User: Which surface does this nanobody cover on its target, a SAM-dependent methyltransferase from Acidithiobacillus ferrivorans?

Target: MCKKLRLQPGERFIDIGAGWGGLLLWAAEHYGVHATGITLSQNQYTYVNQIIERKGLQSRVQMLLQDYRDIDESQPYDKVASVGMCEHVGRPNLPIYFAKIYRLLKPGGLVLNHGITAGGVG

Starting binder: QVQLVESGGGSVQAGGSLRLSCAASGQTSRIKSYGWFRQAPGKEREGVAALIRSSGSTYYADSVKGRFTVSLDNAKNTVYLQMNSLKPEDTALYYCAAMAIIDETPDSEVYRLYWGQGTQVTVSA

Predicted starting complex, target first:
Amino acid sequence: MCKKLRLQPGERFIDIGAGWGGLLLWAAEHYGVHATGITLSQNQYTYVNQIIERKGLQSRVQMLLQDYRDIDESQPYDKVASVGMCEHVGRPNLPIYFAKIYRLLKPGGLVLNHGITAGGVG
Amino acid sequence: QVQLVESGGGSVQAGGSLRLSCAASGQTSRIKSYGWFRQAPGKEREGVAALIRSSGSTYYADSVKGRFTVSLDNAKNTVYLQMNSLKPEDTALYYCAAMAIIDETPDSEVYRLYWGQGTQVTVSA
């Protein structure tokens, strides 16, 4: 997944639906990005933050307990991963979800949409 | 590369209609979806309508359902937004956007985002 996003050192990256932090941590450790992960799960939030602290990654990685609708748009991202979110938000909410992604992403930026029901943005 | 150029904006009285166009050029065969967005002064940019190219499926914001229609002319690589029953609150700079595929497998898709420069719509009371 990180290679598909063409991650470059110093880029801003967000993983919406970060899960247990696999992609988030790998991107930060091996691609030199500033990475933000989003989850609604307290257990995932706690687990991933323990790993961030244990690995000393606090300056490059953050994991937030936050709804995607509340993501700060003041500094846009170079790359966005949307892993499993299509199944989570449901088809009636996809326009709102993708509109949020459009606002988070810099012009020319890349979005990875990953999931069983991947069928395009919008 | 994909280029998007909007047109058809202008001024109209409430209750009127306008049709916006967005001409796509370049590697247009890679485009998988189009979107229309708008931004009013002092407000965040919001999604208005979207169209999935392969299925023709369309999506609309609740605020425009029943009044706006998105459509695509594949031969001309042009997406349209027909705006009927316009209200002063529809006043905004309207943007065309496209997601173009750059990698695809059965379980994932990677898109690049393109924007037009926008066309102004002004609706007077």
């Amino acid at each position: 997944m990180c290679k598909k996003l063409r991650l470059q050192p110093g880029e801003r990256f967000i993983d919406i639906g970060a899960g247990w932090g696999g992609l988030l941590l790998w991107a930060a450790e091996h691609y030199g990005v500033h990475a933000t992960g989003i989850t609604l799960s307290q257990n995932q939030y706690t687990y991933v933050n323990q790993i961030i602290e244990r690995k000393g990654l606090q300056s490059r990685v953050q994991m937030l307990l936050q709804d995607y609708r509340d993501i700060d748009e003041s500094q846009p991202y170079d790359k966005v991963a949307s892993v499993g979110m299509c199944e989570h938000v449901g088809r009636p909410n996809l326009p709102i979800y993708f509109a949020k992604i459009y606002r988070l992403l810099k012009p020319g930026g890349l979005v990875l949409n990953h999931g069983i029901t991947a069928g395009g943005v919008g | 590369q994909v280029q998007l150029v909007e047109s058809g904006g202008g001024s109209v009285q409430a209750g009127g209609s306008l049709r916006l166009s967005c001409a796509a050029s370049g590697q247009t065969s890679r485009i998988k979806s189009y979107g229309w967005f708008r931004q009013a002064p002092g407000k965040e940019r919001e999604g208005v309508a979207a169209l999935i190219r392969s299925s023709g499926s369309t999506y609309y914001a609740d605020s425009v359902k029943g009044r706006f229609t998105v459509s695509l002319d594949n031969a001309k690589n042009t997406v349209y937004l027909q705006m009927n029953s316009l209200k002063p609150e529809d006043t905004a700079l309207y943007y065309c956007a496209a997601m173009a595929i750059i990698d695809e497998t059965p379980d994932s898709e990677v898109y690049r985002l393109y924007w037009g420069q926008g066309t102004q719509v002004t609706v007077s009371a």

Expert: It covers a helix and the neighbouring strand. The binder's CDR3 pairs backbone to backbone with target residues 108 to 115, while framework and CDR3 side chains surround target Y102 on the helix. Numbering is sequential along each chain. All structures and effects here come from a prediction model, so real binding may differ. Each mutant is compared with the template, the best design so far.

User: Binder T105 and S108 hydrogen-bond to target K4, and binder V110 touches target K4, L110 and L112. Tell me what T105D, S108Q and V110T do to affinity.

Expert: They are predicted to lower it. The mutant cannot be placed reliably, so its contacts are unknown. Threonine may be too polar beside the target leucines, or glutamine too long.

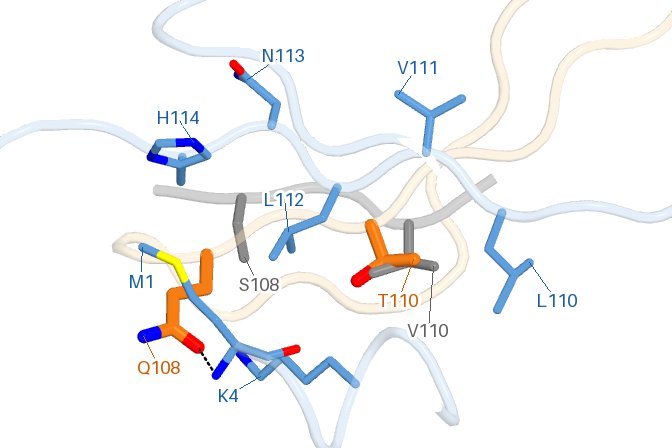
S108Q and V110T near target K4, L110 and H114, with old side chains gray, new ones orange and target residues blue. Dashes in these pictures mark polar contacts in a single prediction; some don't hold up in repeat predictions, and the text doesn't count them.

User: Binder Y59 contacts target R91 and P95, binder R112 lies near the like-charged target R6, and binder L113 touches target Y102 and L105. Would Y59D, R112T and L113F be affinity-maturing?

Expert: No, predicted affinity stays flat. The pose shifts: binder D59 and T112 hydrogen-bond to the target backbone, and F113 meets target F98 and I101. Binder F37, A97 and M99 lose target Y102, perhaps cancelling those gains.

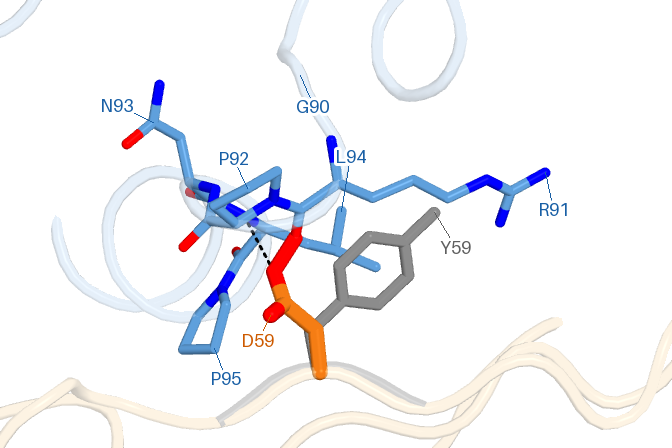
Y59D near target R91, N93 and P95, with the old binder laid onto the new pose.

User: Binder I102 rests against target L110, and S108 against target H114. I'm thinking about I102L with S108K. Worth it?

Expert: Probably not; binding is predicted to fall. No dependable pose emerges, though lysine would plausibly be repelled by the positive charge of target K4.

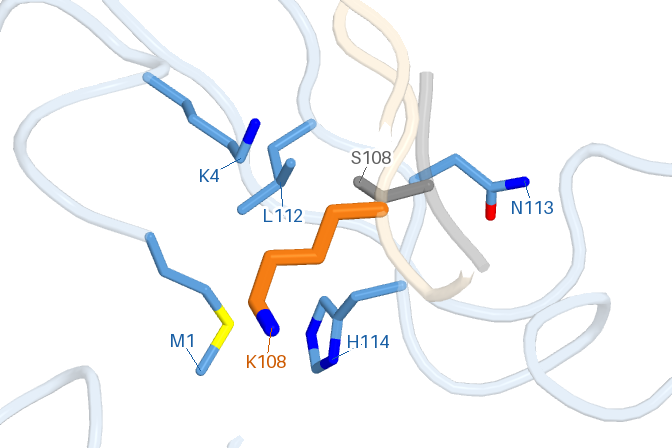
S108K beside target K4 and H114.

User: Binder Y34 has no steady contact, A98 grazes target Y102, and Y111 pairs with target V111 and touches target V121. Tag the Y34N, A98M, Y111L mutant: better, worse or tie.

Expert: Better, as predicted binding goes, and it becomes the template. The backbones of binder N34 and S33 now hydrogen-bond to target Y102, which M98 still only grazes. Binder L111 keeps the strand pairing and I52 gains target F98, though D103 and D107 lose target K4 and H114, respectively. Removing two bulky rings may let the binder settle against the helix, but no single edit can be credited.

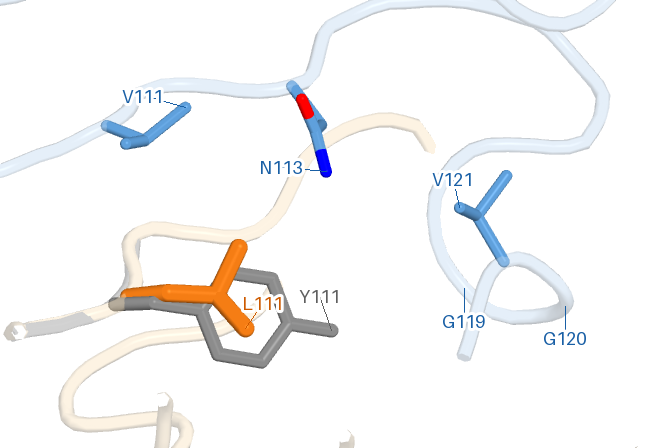
Y111L near target V111 and V121.

User: Binder I52 touches target F98 and G122, and S108 hydrogen-bonds to target K4. How would I52V and S108G change the interaction?

Expert: They likely wouldn't change its predicted strength. Valine sits against target L94, P95 and F98, while glycine gives up the hydrogen bond. Added packing along the helix may compensate.

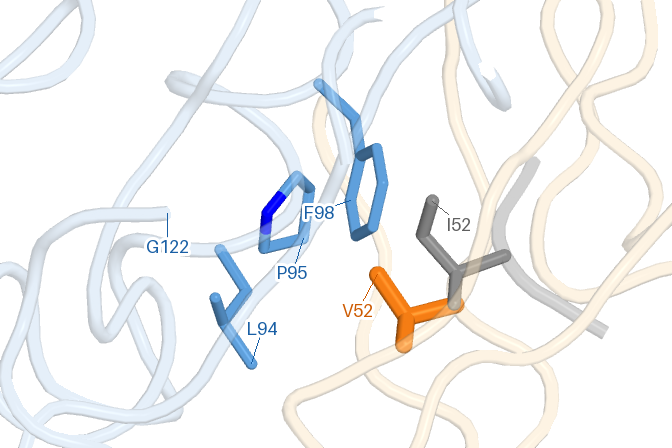
I52V among target L94, P95 and F98.

User: Binder P106 brushes target I116, and E109 hydrogen-bonds to target N113. How would you characterise the impact of P106Y and E109F on the bound state?

Expert: The modelled bound state is destabilised. Tyrosine finds no steady partner, and phenylalanine keeps the backbone pairing with target N113 but loses the side-chain hydrogen bond. Both rings seem to add bulk for little return.

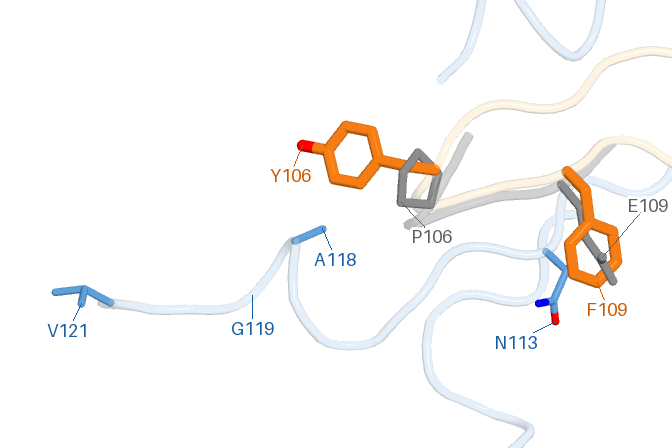
E109F and P106Y near target N113, A118 and V121.

User: Binder S57 touches target P95, M99 touches target I101, Y102 and V111, and V110 touches target K4 and L110. Tell me what S57L, M99I and V110Y do to affinity.

Expert: They leave predicted affinity about unchanged. Leucine adds target R91, isoleucine trades target V111 for F98, and tyrosine trades target L110 for L112. These look like exchanges of comparable packing.

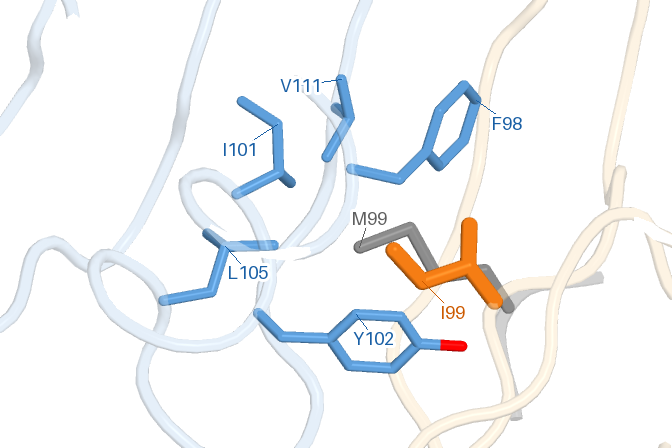
M99I beside target F98, I101 and Y102.

User: Binder Y59 now contacts target P95, A99 and R103, and S108 contacts target K4 and H114. Would Y59L with S108T mature affinity?

Expert: No, computed affinity stays flat. Leucine lies against target P95 and I96, while threonine touches target L112 and hydrogen-bonds to target H114. Position 59 apparently manages without a ring, and 108 accepts another small side chain.

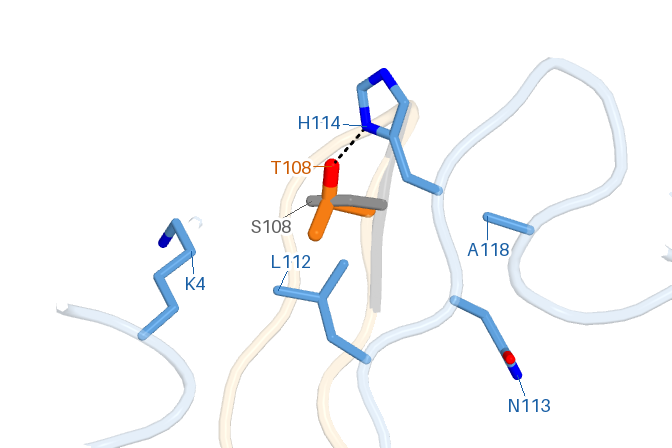
S108T near target K4, L112 and H114.

User: Binder M99 lies against target I101, Y102 and V111, while A100 has no steady contact. Are M99L and A100L worth it?

Expert: Probably, yes. A gain in binding is predicted, and this becomes the template. Binder L99 meets target F98 and Y102, and the backbone of binder G35 hydrogen-bonds to that tyrosine. A branched aliphatic side chain may suit these rings, although the mutant containing M99I only tied. Binder L100 has no steady contact either, so any contribution is probably indirect.

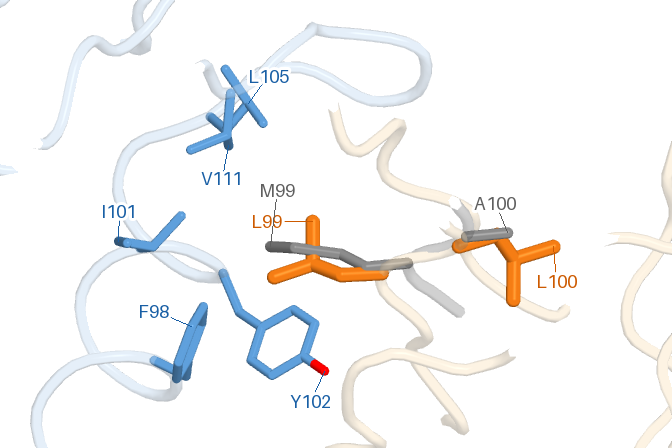
M99L and A100L near target F98 and Y102.

User: Binder P106 skims target I116, T117 and A118, and E109 bonds to target N113 through backbone and side chain. Tag P106A with E109Q: better, worse or tie.

Expert: Better in the prediction, so both edits join the template. The backbone of binder A106 hydrogen-bonds to target T117, and Q109 keeps its strand pairing while touching target I116, though the bond from binder G35 disappears. Replacing proline relaxes the backbone and frees an amide hydrogen, which may help it meet this target loop.

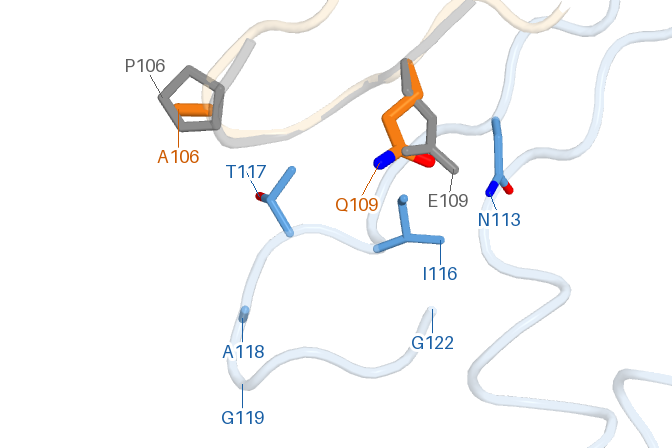
E109Q and P106A near target N113, I116 and T117.

User: Binder S108 contacts target K4 and H114, and Q109 touches target I116. How would S108Y and Q109E change the interaction?

Expert: They are expected to weaken it. Tyrosine keeps serine's partners and adds target L112, while glutamate leaves target I116 for N113. Binder V110 loses target K4, so the ring may crowd its neighbours, though the restored charge could also matter.

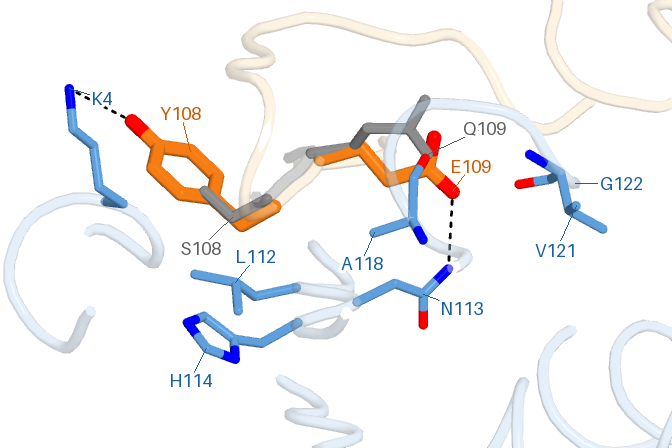
Q109E and S108Y near target K4, N113 and H114.

User: The backbones of binder N34 and A106 hydrogen-bond to target Y102 and T117, respectively. What is the impact of N34M and A106Q on the bound state?

Expert: It is predicted to be strongly destabilised. Both bonds vanish, leaving only glancing contacts with target Y102 and I116. Longer side chains may keep the backbone from approaching closely.

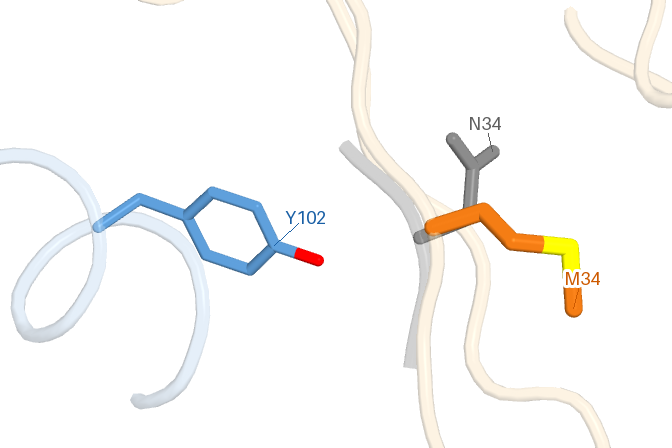
N34M beside target Y102.

User: Binder S33 hydrogen-bonds to target Y102 through backbone and side chain, and binder L111 nestles against target V111. Tell me what S33A and L111F do to affinity.

Expert: They sharply lower predicted affinity. Alanine, lacking the hydroxyl, makes no steady contact, and binder N34 also loses its bond to target Y102. Phenylalanine keeps the strand pairing but not the packing with target V111. Losing the polar hold on the tyrosine is a plausible cause, though either edit could contribute.

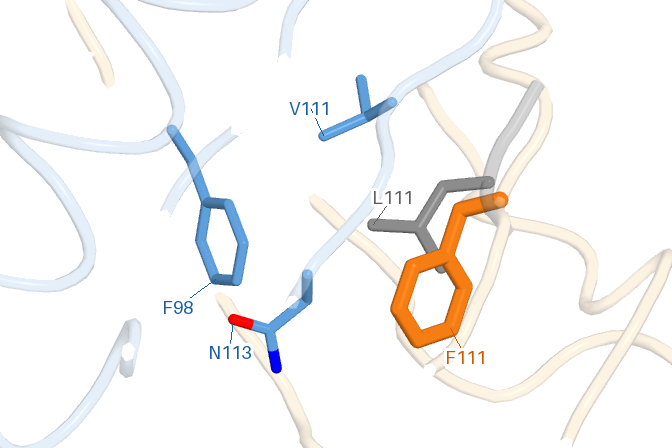
L111F near target F98, V111 and N113.

User: Binder I52 sits against target L94, P95 and F98, and binder I102 grazes target R6 and L110. Would I52Y with I102T be affinity-maturing?

Expert: No, it erodes predicted affinity. Tyrosine keeps the same partners and threonine has no steady one, while binder K32 and Y59 lose target F98 and P95, respectively. The larger ring may push its neighbours off the helix.

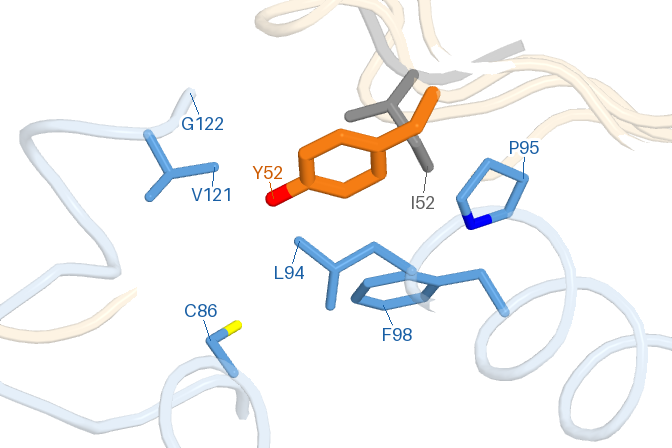
I52Y among target L94, P95 and F98.

User: Binder N34 bonds to target Y102, and L99 touches target F98 and Y102. I'm thinking about N34Y with L99M. Worth it?

Expert: Probably not; binding is predicted to fall steeply. Neither restored residue holds a steady contact, and binder S33 loses its bonds to target Y102. This suggests that one or both positions set the fit around that tyrosine.

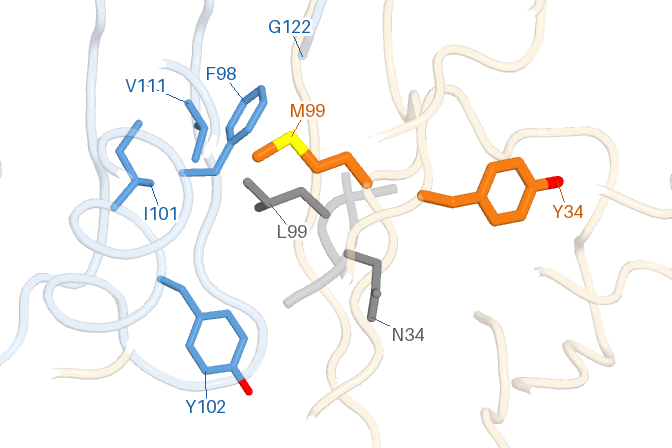
L99M and N34Y near target F98, I101 and Y102.

User: Binder I102 skims target R6 and L110, S108 contacts target K4 and H114, and Q109 touches target I116. Tag the I102V, S108Y, Q109E mutant: better, worse or tie.

Expert: Worse, by a large predicted margin. Tyrosine and glutamate make the same contacts as in the mutant without I102V, and valine only brushes target L110. The deeper fall points to a cost from I102V here, which that faint contact does not explain.

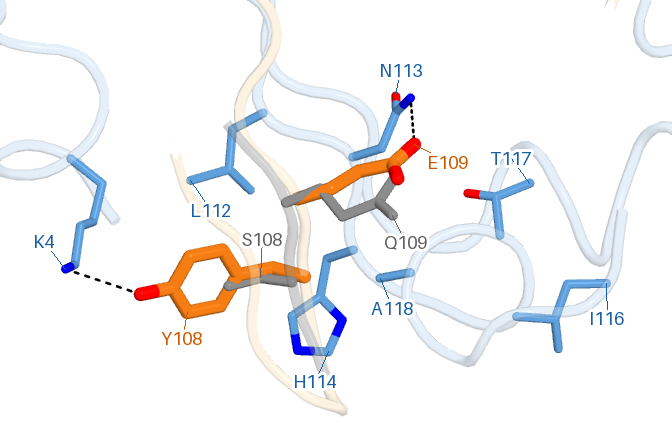
Q109E and S108Y near target K4, H114 and I116.

User: Binder I52 covers target L94, P95 and F98, and L113 touches target Y102 and L105. How would I52K and L113Q change the interaction?

Expert: They would greatly weaken it in the model. Lysine leaves that patch for target G122, whereas glutamine keeps leucine's contacts and adds a bond to the backbone of target Y102. Polar groups are probably costly at one or both of these nonpolar sites.

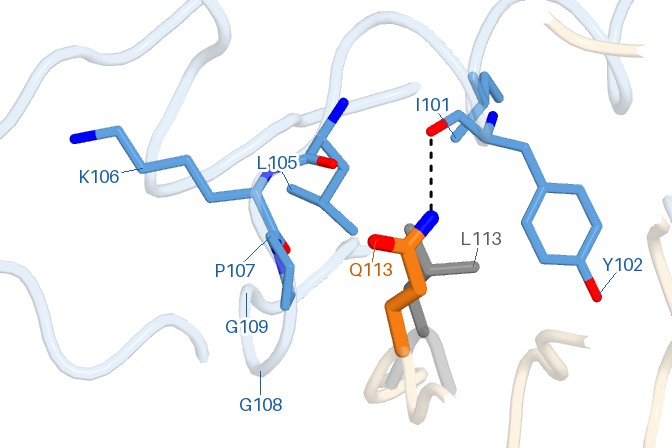
L113Q near target Y102, L105 and G108.

User: Binder L111 pairs with target V111, and R112 contacts target G108 and L110. How would you characterise the bound state with L111E and R112P?

Expert: It is predicted to be heavily destabilised, with no trustworthy pose to inspect. Glutamate would bring charge against a valine, and proline could distort the stretch of CDR3 that pairs with the target strand.

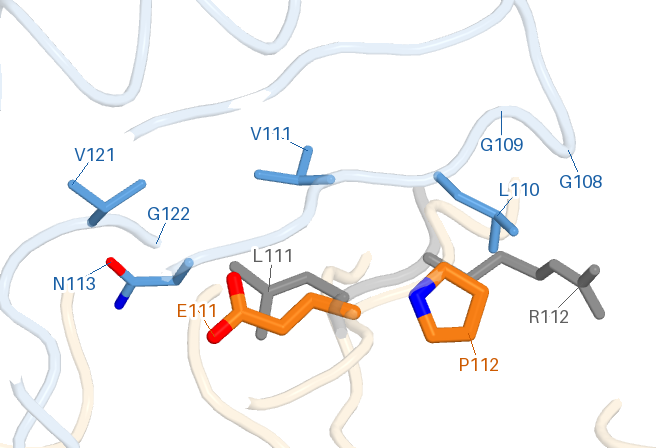
L111E and R112P near target G108, L110 and V111.

User: Which design comes out best, and what does this target want from a binder?

Expert: The best carries Y34N, A98M, M99L, A100L, P106A, E109Q and Y111L. Its predicted binding is far better than the start's, with moderate confidence in the interface.

Final binder: QVQLVESGGGSVQAGGSLRLSCAASGQTSRIKSNGWFRQAPGKEREGVAALIRSSGSTYYADSVKGRFTVSLDNAKNTVYLQMNSLKPEDTALYYCAMLLIIDETADSQVLRLYWGQGTQVTVSA

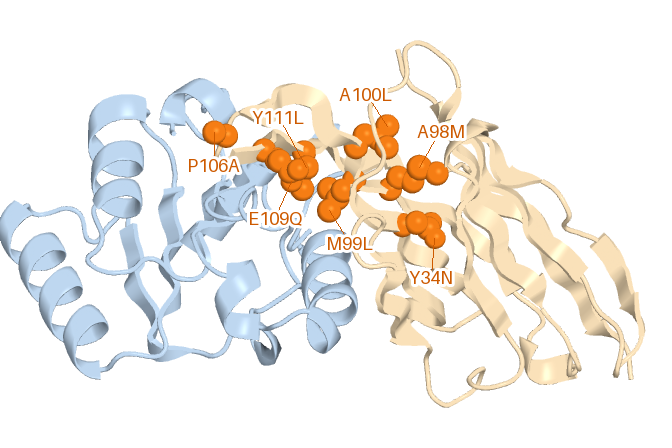
The whole final complex, with the target pale blue, the binder pale orange and side chains that differ from the start as orange spheres.

The predictions favor enclosing target Y102, with compact polar residues at binder 33 and 34 for hydrogen bonding and binder F37, A97, L99, L113 and W115 for packing. They also favor a medium aliphatic residue at binder 52, against target L94, P95 and F98.

Along the strand, they favor intact backbone pairing through binder 107, 109, 111 and 113, with alanine at 106, a small residue at 108, glutamine at 109 and leucine at 111. Binder 57 and 59 appear more tolerant.

They argue against bulk at binder 34, 106 and 108, rings or charge at 52 and 111, and proline at 112. Because the edits come in groups, these preferences for single positions remain inferences.